# An antibody Fv against the helix and strand face of KhpA

The binder covered a patch of the RNA-binding protein KhpA made of a helix, a neighbouring strand and adjoining loops. Lysines and arginines ran across much of this surface, while one loop presented a methionine beside acidic residues. All structures here were predicted, and each effect came from comparing computed interfaces, with nothing measured.

Target sequence: MAEHKDKEFVETIVQAIVSHPEDVKVERTVDEMGVLLTLHINQADMGYVIGRQGQTARSIRTLLKIVGAKNNARVNLKIYEPEGSMRPPRREDRREDTDTSVVDDLKI

Starting Fv: VH: QVQLVQSGAEVKKPGASVKVSCKASGYTFTEYEMHWVRQAPGQGLEWMGYIDPEDGEAKYNEKFRGKATMTSDTSASTAYMELSSLRSDDTAVYYCARGYYQDYILFYWGQGTTVTVSS VL: DIVMTQSPSTLSASVGDRVTITCKASQDILIDLAWYQQKPGKAPKLLISDGKFLASGVPSRFSGSGSGTEFTLTISSLQPDDFATYFCQQYLSLPPTFGQGTKLEIK

Predicted starting complex, target first:
């Protein structure tokens, strides 16, 4: 619905920066912390949305909070991660190969 | 309902270490980071860092790097913070607090654990 | 680190009074400011997030305003339950930092 400017904003921004915009889905719910937008994206795009050291996700969240405040709503963003996967515990490992792998931080 | 229950008060000598626990209930433990906050007697609040239970990674306030070690046990829904090489100025109340999706607002707090370091 | 400075450090007031507590940030924190209430021997309790939004269960006599570098917490009509210490906290950047606190005392 056009009346959910916060959801529309996230959809627009995320669709513009990912390789699979057709897979972008945003669920809008309300909890004790306000409006929660749950973002579903193609797994291959996780790195674009999160960015190096989470910079991109943090920037999207900052803009989203301003959009929410303008519409008198506290808006939060959750980036959905597939459940049930177990990954090796991270040790003192740095980036391994390519820097599109910020997604590695989303595993177990 | 969300609850964070911390281990009991500790009295330690300088040079010892202490491990404080924070048992969580009422939510999916791996969904949120667990933060630790310190409050020295009569003082304000200092953020110490957090542990992400999903991947076991911790992020520290640089002031406490090397002093504090944050871990978690997902099977027990419990976060831990260990303080090493205790000094008298480590005497404080230590709180765990639950964050919210990469947001450093602390919505739910444990009751606090008093750590007293004296000879 | 972003320094948060509260004023006043101590405030004496009577039941029914309107009080205002100010929090200043050493740099622009947009709207990323929370207010907490802490009573002696208790954990802090979140009152306000994003500068103005009341947390669940917080009475409507509490309100927050501000953006950028200056924020205020207002209690429109003090109740006995409101005598406590209040902290602001910025969460725009790591490490999140707290103001030094404002102790609200009964006059």
């Amino acid at each position: 619905m056009a009346e959910h400017k916060d959801k529309e904003f996230v959809e627009t921004i995320v669709q513009a920066i990912v390789s699979h915009p057709e897979d972008v889905k945003v669920e809008r719910t309300v909890d004790e912390m306000g409006v929660l937008l749950t973002l579903h994206i193609n797994q291959a795009d996780m790195g674009y949305v999160i960015g190096r050291q989470g910079q991109t996700a943090r920037s999207i969240r900052t803009l989203l909070k301003i959009v929410g405040a303008k519409n008198n709503a506290r808006v939060n963003l959750k980036i959905y991660e597939p459940e049930g996967s177990m990954r090796p515990p991270r040790r003192e490992d740095r980036r391994e190969d390519t820097d599109t792998s910020v997604v590695d931080d989303l595993k177990i | 309902q969300v609850q964070l229950v911390q281990s009991g008060a500790e009295v330690k000598k300088p040079g010892a270490s202490v491990k404080v626990s924070c048992k969580a209930s009422g939510y999916t433990f791996t969904e949120y980071e667990m933060h630790w906050v310190r409050q020295a007697p009569g003082q304000g609040l200092e953020w110490m860092g957090y542990i992400d239970p999903e991947d076991g990674e911790a992020k520290y306030n640089e002031k406490f790097r090397g002093k504090a070690t944050m871990t978690s046990d997902t099977s027990a829904s419990t976060a831990y913070m260990e303080l090493s090489s205790l000094r008298s100025d480590d005497t404080a109340v230590y709180y765990c607090a639950r964050g919210y999706y990469q947001d450093y607002i602390l919505f739910y707090w444990g009751q606090g654990t008093t750590v007293t370091v004296s000879s | 680190d972003i320094v948060m400075t509260q004023s006043p450090s101590t405030l004496s007031a009577s039941v029914g009074d309107r009080v205002t507590i100010t929090c200043k940030a050493s740099q622009d924190i947009l709207i990323d400011l929370a207010w907490y209430q802490q009573k002696p021997g208790k954990a802090p309790k979140l009152l306000i997030s994003d500068g103005k939004f009341l947390a669940s269960g917080v009475p409507s006599r509490f309100s927050g305003s501000g953006s950028g570098t200056e924020f205020t917490l207002t209690i429109s009509s003090l109740q006995p339950d409101d005598f406590a210490t209040y902290f602001c906290q910025q969460y725009l950047s790591l490490p999140p930092t707290f103001g030094q606190g404002t102790k609200l005392e009964i006059k």

Binder residues carry H: for the heavy chain or L: for the light chain, and residues without a prefix belong to the target. Numbering is sequential along each chain and follows no antibody scheme.

In the starting model, CDR-H3 reached from the target's D31, E32 and M33 across to R61, R74 and the strand, where H:E31 also paired with K78. The light chain covered K65 and the loop from N72 to R74. Each step made one or more swaps in the best design so far, called the incumbent.

## The heavy-chain loops and CDR-L1

Step 1 tried H:Y108G, and the variant seemed, in prediction, to bind less strongly than the incumbent. The tyrosine, at the end of CDR-H3, had made a hydrogen bond to E32. With glycine the binder could not be placed reliably, so no new contacts could be read. Losing that bond and loosening the loop's backbone were both plausible costs. The starting design stayed.

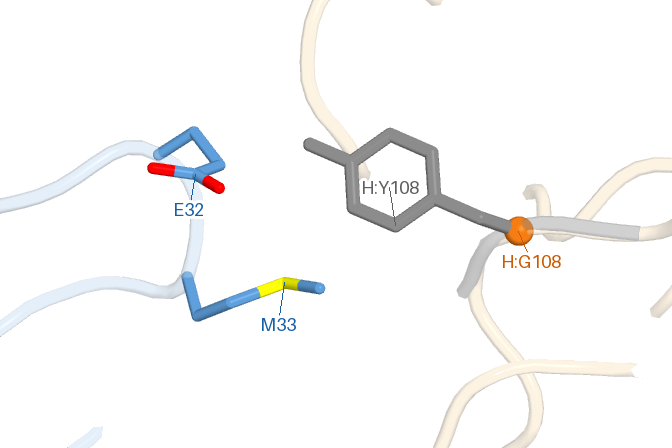
H:Y108G near target E32 and M33, with the variant laid onto the earlier pose, the old side chain in gray, the new residue in orange and the target's residues in blue. In every panel, a dashed line is a polar contact in that particular model; the text counts only contacts that most of the models share.

In step 2, carrying H:E54K/L:D32L, the Fv was predicted to be a stronger binder than the incumbent. In CDR-H2, H:E54 had lacked a consistent contact, and the lysine only grazed E81. In CDR-L1, L:D32 gave up a salt bridge to K65, and the leucine lay against T62 and K65. The binder shifted: H:D103 picked up a salt bridge to K65 and L:D50 packed against that lysine, although L:D50 lost its bridge to R74 and H:Y101 left K78.

A lysine has a long hydrocarbon stem, which leucine may have covered while other residues met the charge. This step alone could not divide the credit, and both swaps were carried forward.

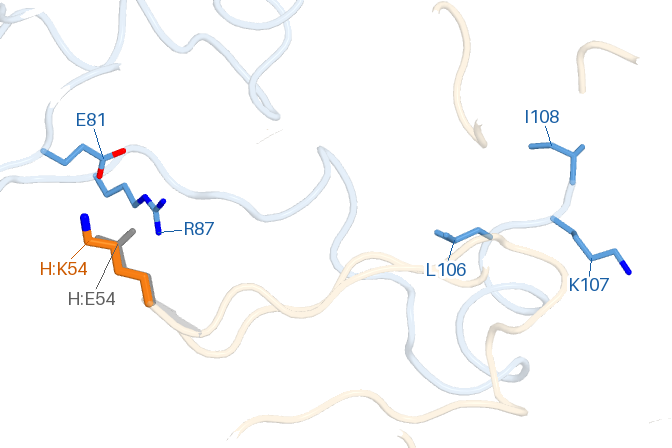
H:E54K with target E81, R87, L106, K107 and I108.

Step 3 made H:Y100D, and its computed effect was to improve binding over the incumbent. This CDR-H3 tyrosine had hydrogen-bonded to D31 and rested on M33, L36 and N76. Aspartate still touched M33 and N76, and it added a salt bridge to R74 and a hydrogen bond to N76. As the pose adjusted, the backbone of H:Y101 bonded to N76, that residue returned to K78, and H:F107 met R74, while a few light-chain contacts fell away, including the bond from L:S49 to R74. A short acid apparently suited the arginine and asparagine better than a broad ring did. The swap was kept.

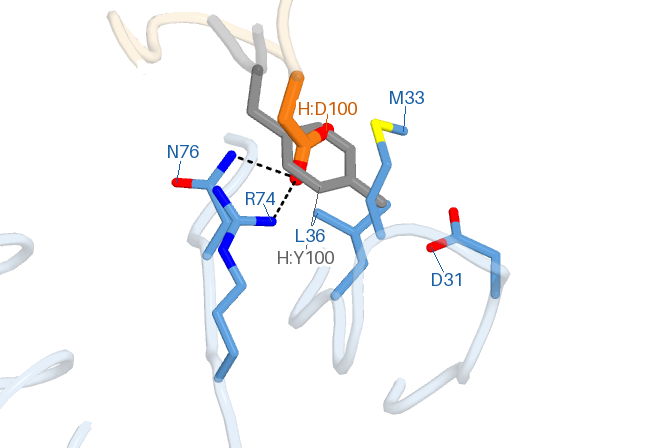
H:Y100D among target D31, M33, L36, R74 and N76.

Step 4 tried H:Y32F, and the modelled variant seemed to bind about as strongly as the incumbent. The CDR-H1 tyrosine had only brushed M33, whereas phenylalanine settled against it in a shifted pose. Aromatic rings generally pair well with methionine, but the closer contact brought no clear gain, and the swap was not retained at this step.

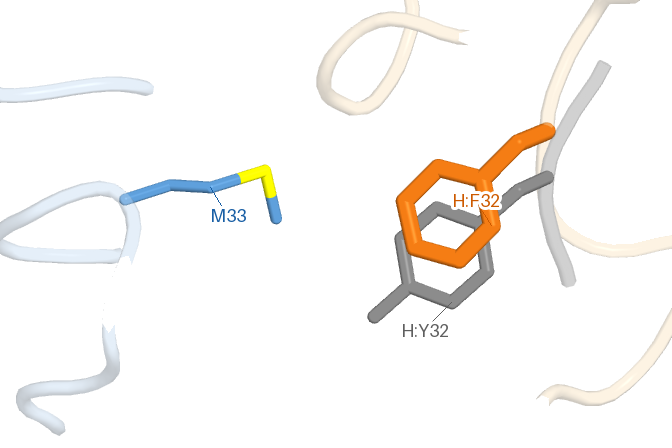
H:Y32F beside target M33.

## CDR-L2 and the aromatic side chains

In step 5, carrying H:Y104F/L:D50S, the Fv was expected to be a far weaker binder than the incumbent. Neither ring at H:104, in CDR-H3, held a lasting contact with the target. In CDR-L2, L:D50 had formed a salt bridge with K65, while serine merely skimmed R74 and the binder moved. The lost charge pair was the likelier cause, although the swaps were not separated. Both were dropped.

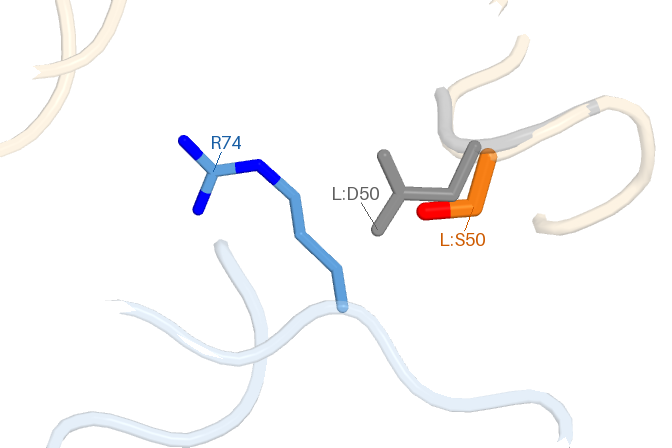
L:D50S near target R74, with the old binder laid onto the new pose.

Step 6 made H:F107P/L:F53Y, and the predicted effect was to reduce binding relative to the incumbent. H:F107 in CDR-H3 had lain against M33 and R74, and proline reached only M33. At L:53 in CDR-L2, tyrosine stayed on N72, A73 and R74 and bonded to the backbone of A73, but it left A69. L:K52 also lost its bond to the A69 backbone. New contacts from L:L46 to M33 and from L:S49 to R74 evidently did not compensate. Proline may have distorted the loop as well, but either swap could have been responsible, and neither was kept.

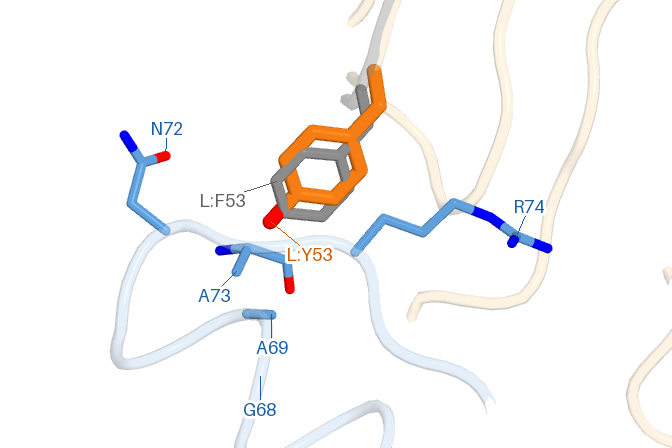
L:F53Y with target G68, A69, N72, A73 and R74.

Step 7 tried H:D52S/H:Y108W, and by computation the variant seemed to bind about as well as the incumbent. H:52, in CDR-H2, had no stable partner before or after. At H:108, tryptophan exchanged the hydrogen bond to E32 for packing against E32 and M33. Read beside the glycine of step 1, this suggested that a large aromatic could serve here through either kind of contact. The incumbent was unchanged.

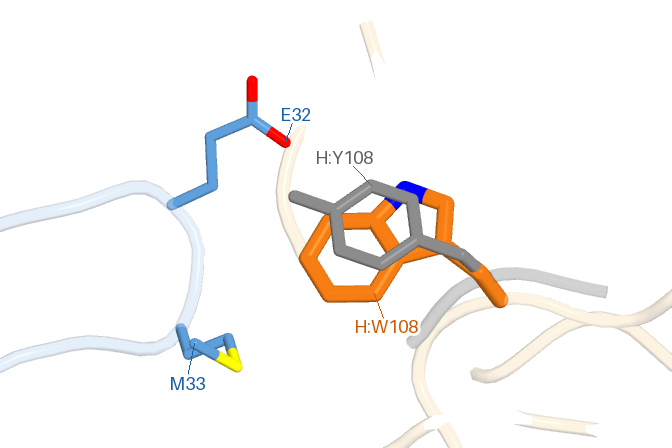
H:Y108W beside target E32 and M33.

## Around target K65, R74 and N76

In step 8, carrying H:D100E, the Fv was predicted to be a weaker binder than the incumbent. Glutamate preserved the charge but lost the salt bridge to R74 and the hydrogen bond to N76, making only glancing contact with M33, L36 and the strand. In the altered pose, H:Y101 traded N76 and K78 for bonds to R61 and E81, and H:D103 lost R74. One extra methylene seemed enough to put this network out of register, so aspartate stayed.

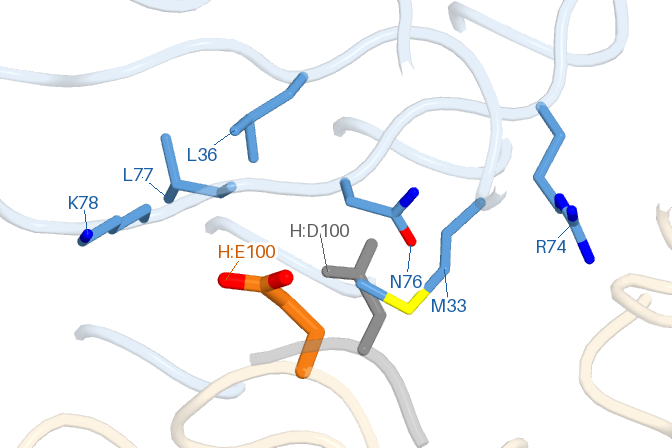
H:D100E among target M33, L36, R74, N76, L77 and K78.

Step 9 made L:L32D, and its modelled effect was to weaken binding relative to the incumbent. The reversion replaced leucine's packing on K65 with the original salt bridge. L:I31 also regained K65 and L:D50 regained R74, so the contacts alone did not explain the decline. Perhaps, with L:D50 and H:D103 already near K65, another acid cost more in repulsion and lost hydration than it returned. Leucine stayed, and this isolated comparison supported its part in step 2.

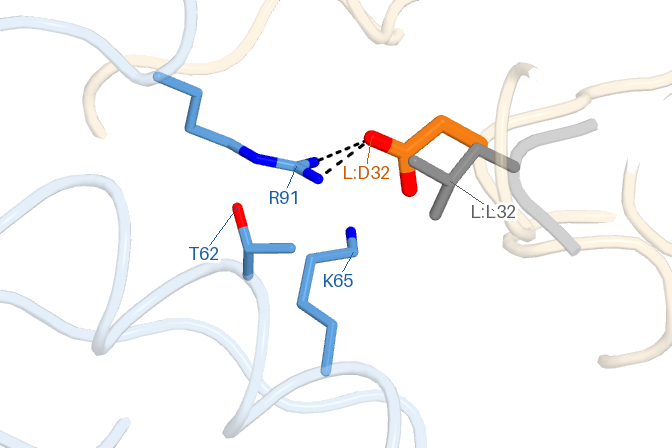
L:L32D with target T62, K65 and R91.

Step 10 tried H:D100H/L:Y91D, and the variant appeared in the model to bind less strongly than the incumbent. Histidine remained against M33 and N76 but made neither the R74 bridge nor the N76 hydrogen bond, and H:Y101 again came away from N76 and K78. In CDR-L3, L:Y91 had held no regular contact, and its replacement bridged to K65. The losses along the strand resembled step 8 and pointed toward H:100, though the added acid might also have hurt. Neither swap went forward.

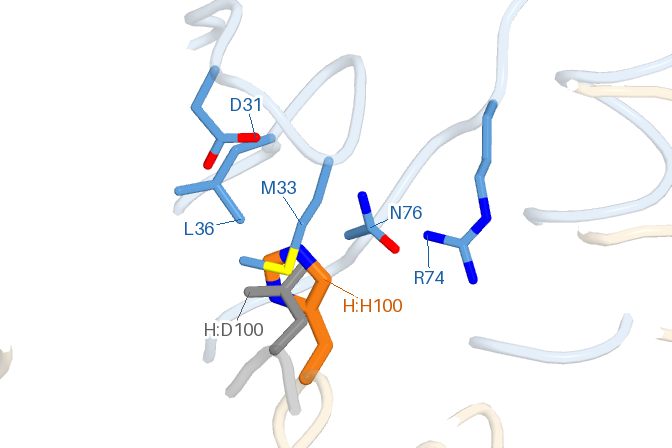
H:D100H among target D31, M33, L36, R74 and N76.

In step 11, carrying H:E57R/L:D50S, the Fv was computed to be a much weaker binder than the incumbent. H:E57 in CDR-H2 had formed a salt bridge with R91, outside the main patch, whereas arginine lay against R90 and bonded to its backbone. Serine at L:50 again forfeited the K65 bridge, and its neighbours loosened, with L:K52 losing the A69 backbone and L:F53 losing R74. L:D50S had now accompanied a large decline with different partners, which made it the main suspect. The pair was discarded.

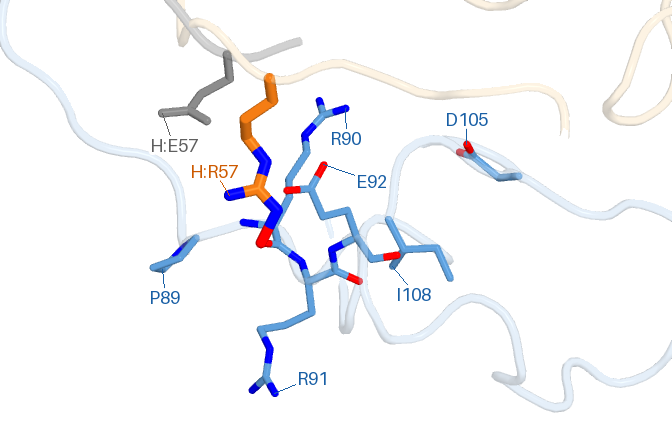
H:E57R with target P89, R90, R91, E92, D105 and I108.

Step 12 made H:Y101L/H:F107H, and the expected effect was to reduce binding relative to the incumbent. H:Y101 had bonded through its backbone to N76, rested on K78 and engaged the target's terminal I108. Leucine kept only K78. Histidine at H:107 stayed on M33 and hydrogen-bonded to R74 instead of packing against it. Since leucine has the same backbone groups as tyrosine, the missing N76 bond suggested that the loop sat differently. The cost could not be assigned to either swap, and both original rings stayed.

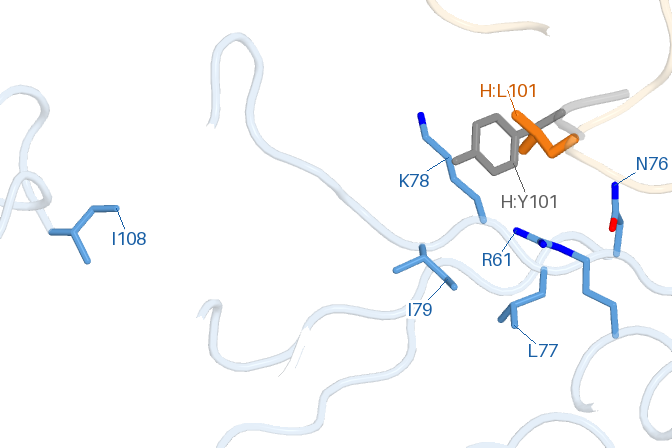
H:Y101L with target R61, N76, L77, K78, I79 and I108.

Step 13 tried L:D50G, and the variant seemed, in prediction, to bind far less strongly than the incumbent. The salt bridge to K65 disappeared, glycine found no dependable contact, and the pose moved. This swap isolated the position. Glycine's flexibility might have contributed, but both serine-bearing variants had fared similarly, so the missing carboxylate was the simplest shared explanation. L:D50 was retained.

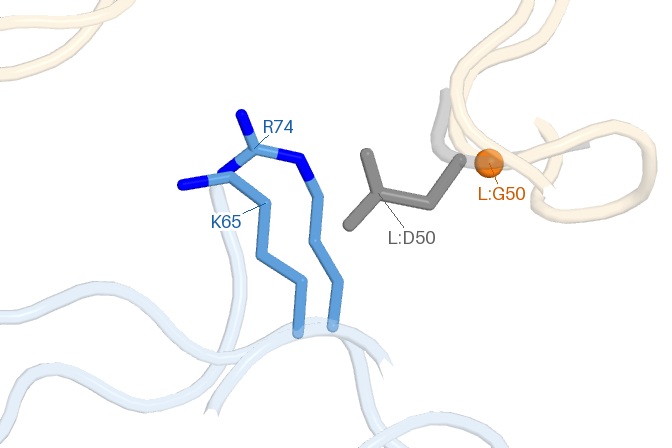
L:D50G near target K65 and R74.

## CDR-H3 and the CDR1 loops

In step 14, carrying H:Y32F/H:Q102K/H:I105V, the Fv was predicted to be a stronger binder than the incumbent. Phenylalanine at H:32 again closed onto M33. In CDR-H3, H:Q102 had been in faint contact with R61, D105 and L106, whereas lysine packed against R61, presumably through its stem because both are positively charged. H:105 only brushed R74 as either isoleucine or valine.

With the shift in pose, H:Y101 gained L77, L:S49 recovered its hydrogen bond to R74, and L:D50 bridged to R74 as well as K65. H:Y32F alone had been neutral in step 4, so the gain probably needed at least one of the other swaps, perhaps through a better seating of the loop. All three were carried forward.

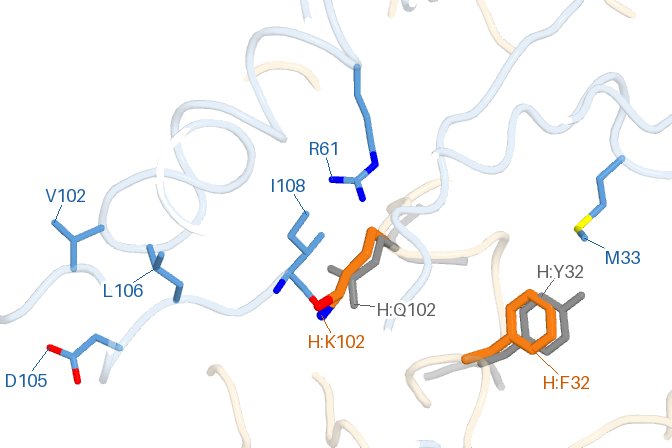
H:Q102K and H:Y32F with target M33, R61, V102, D105, L106 and I108.

Step 15 made H:D100W/L:I31W, and the computed effect was to reduce binding sharply relative to the incumbent. Tryptophan at H:100 bonded to D31 and spread over M33 to L36 and R74 to N76, but it lacked aspartate's salt bridge to R74 and hydrogen bond to N76. In CDR-L1, tryptophan pressed on K65 and I66, which L:I31 had scarcely reached. Meanwhile H:F32 lost M33, H:K102 lost R61 and H:D103 lost its bridge to K65. The bulky rings seemed to gain surface at the expense of specific pairings, though their separate shares were unknown. Neither was kept.

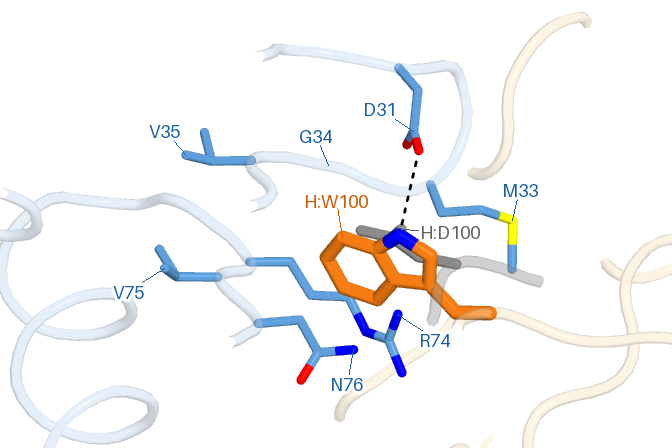
H:D100W among target D31, M33, G34, V35, R74, V75 and N76.

## The whole interface

The best design was the incumbent from step 14, which carried H:Y32F/H:E54K/H:Y100D/H:Q102K/H:I105V/L:D32L. It was predicted to bind far better than the starting Fv, and its interface was modelled with confidence.

Final Fv: VH: QVQLVQSGAEVKKPGASVKVSCKASGYTFTEFEMHWVRQAPGQGLEWMGYIDPKDGEAKYNEKFRGKATMTSDTSASTAYMELSSLRSDDTAVYYCARGDYKDYVLFYWGQGTTVTVSS VL: DIVMTQSPSTLSASVGDRVTITCKASQDILILLAWYQQKPGKAPKLLISDGKFLASGVPSRFSGSGSGTEFTLTISSLQPDDFATYFCQQYLSLPPTFGQGTKLEIK

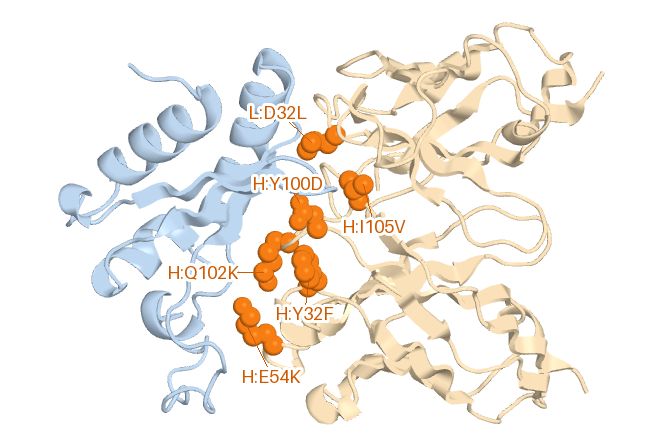
The whole final complex, with the target in pale blue, the binder in pale orange and the side chains that differ from the start as orange spheres.

The predictions favored precisely placed acids facing the target's K65 and R74. The clearest requirement was aspartate at L:50, which bridged to both in the final model, as did the unvaried H:D103. At H:100 they favored a short acid able to meet R74 and N76 together. Aspartate beat tyrosine and glutamate directly, and the paired variants containing histidine or tryptophan also fell behind.

Around those charges, the predictions favored nonpolar packing. Leucine at L:32 suited K65 better than another aspartate, and a large aromatic at H:108 suited E32. The best design also held H:Y101 along the strand, H:F107 against M33 and R74, and L:F53 over A69 and the adjoining loop, although these rings were only ever changed in combination. H:F32 on M33 and H:K102 on R61 belonged to a favorable group of swaps without earning individual credit.

The changes to avoid, by these predictions, were removing the acid at L:50, lengthening or enlarging H:100, returning an acid to L:32 and stripping H:108 to glycine. An added salt bridge or a broader contact did not ensure stronger predicted binding, and the favored design kept K65, R74 and N76 engaged together.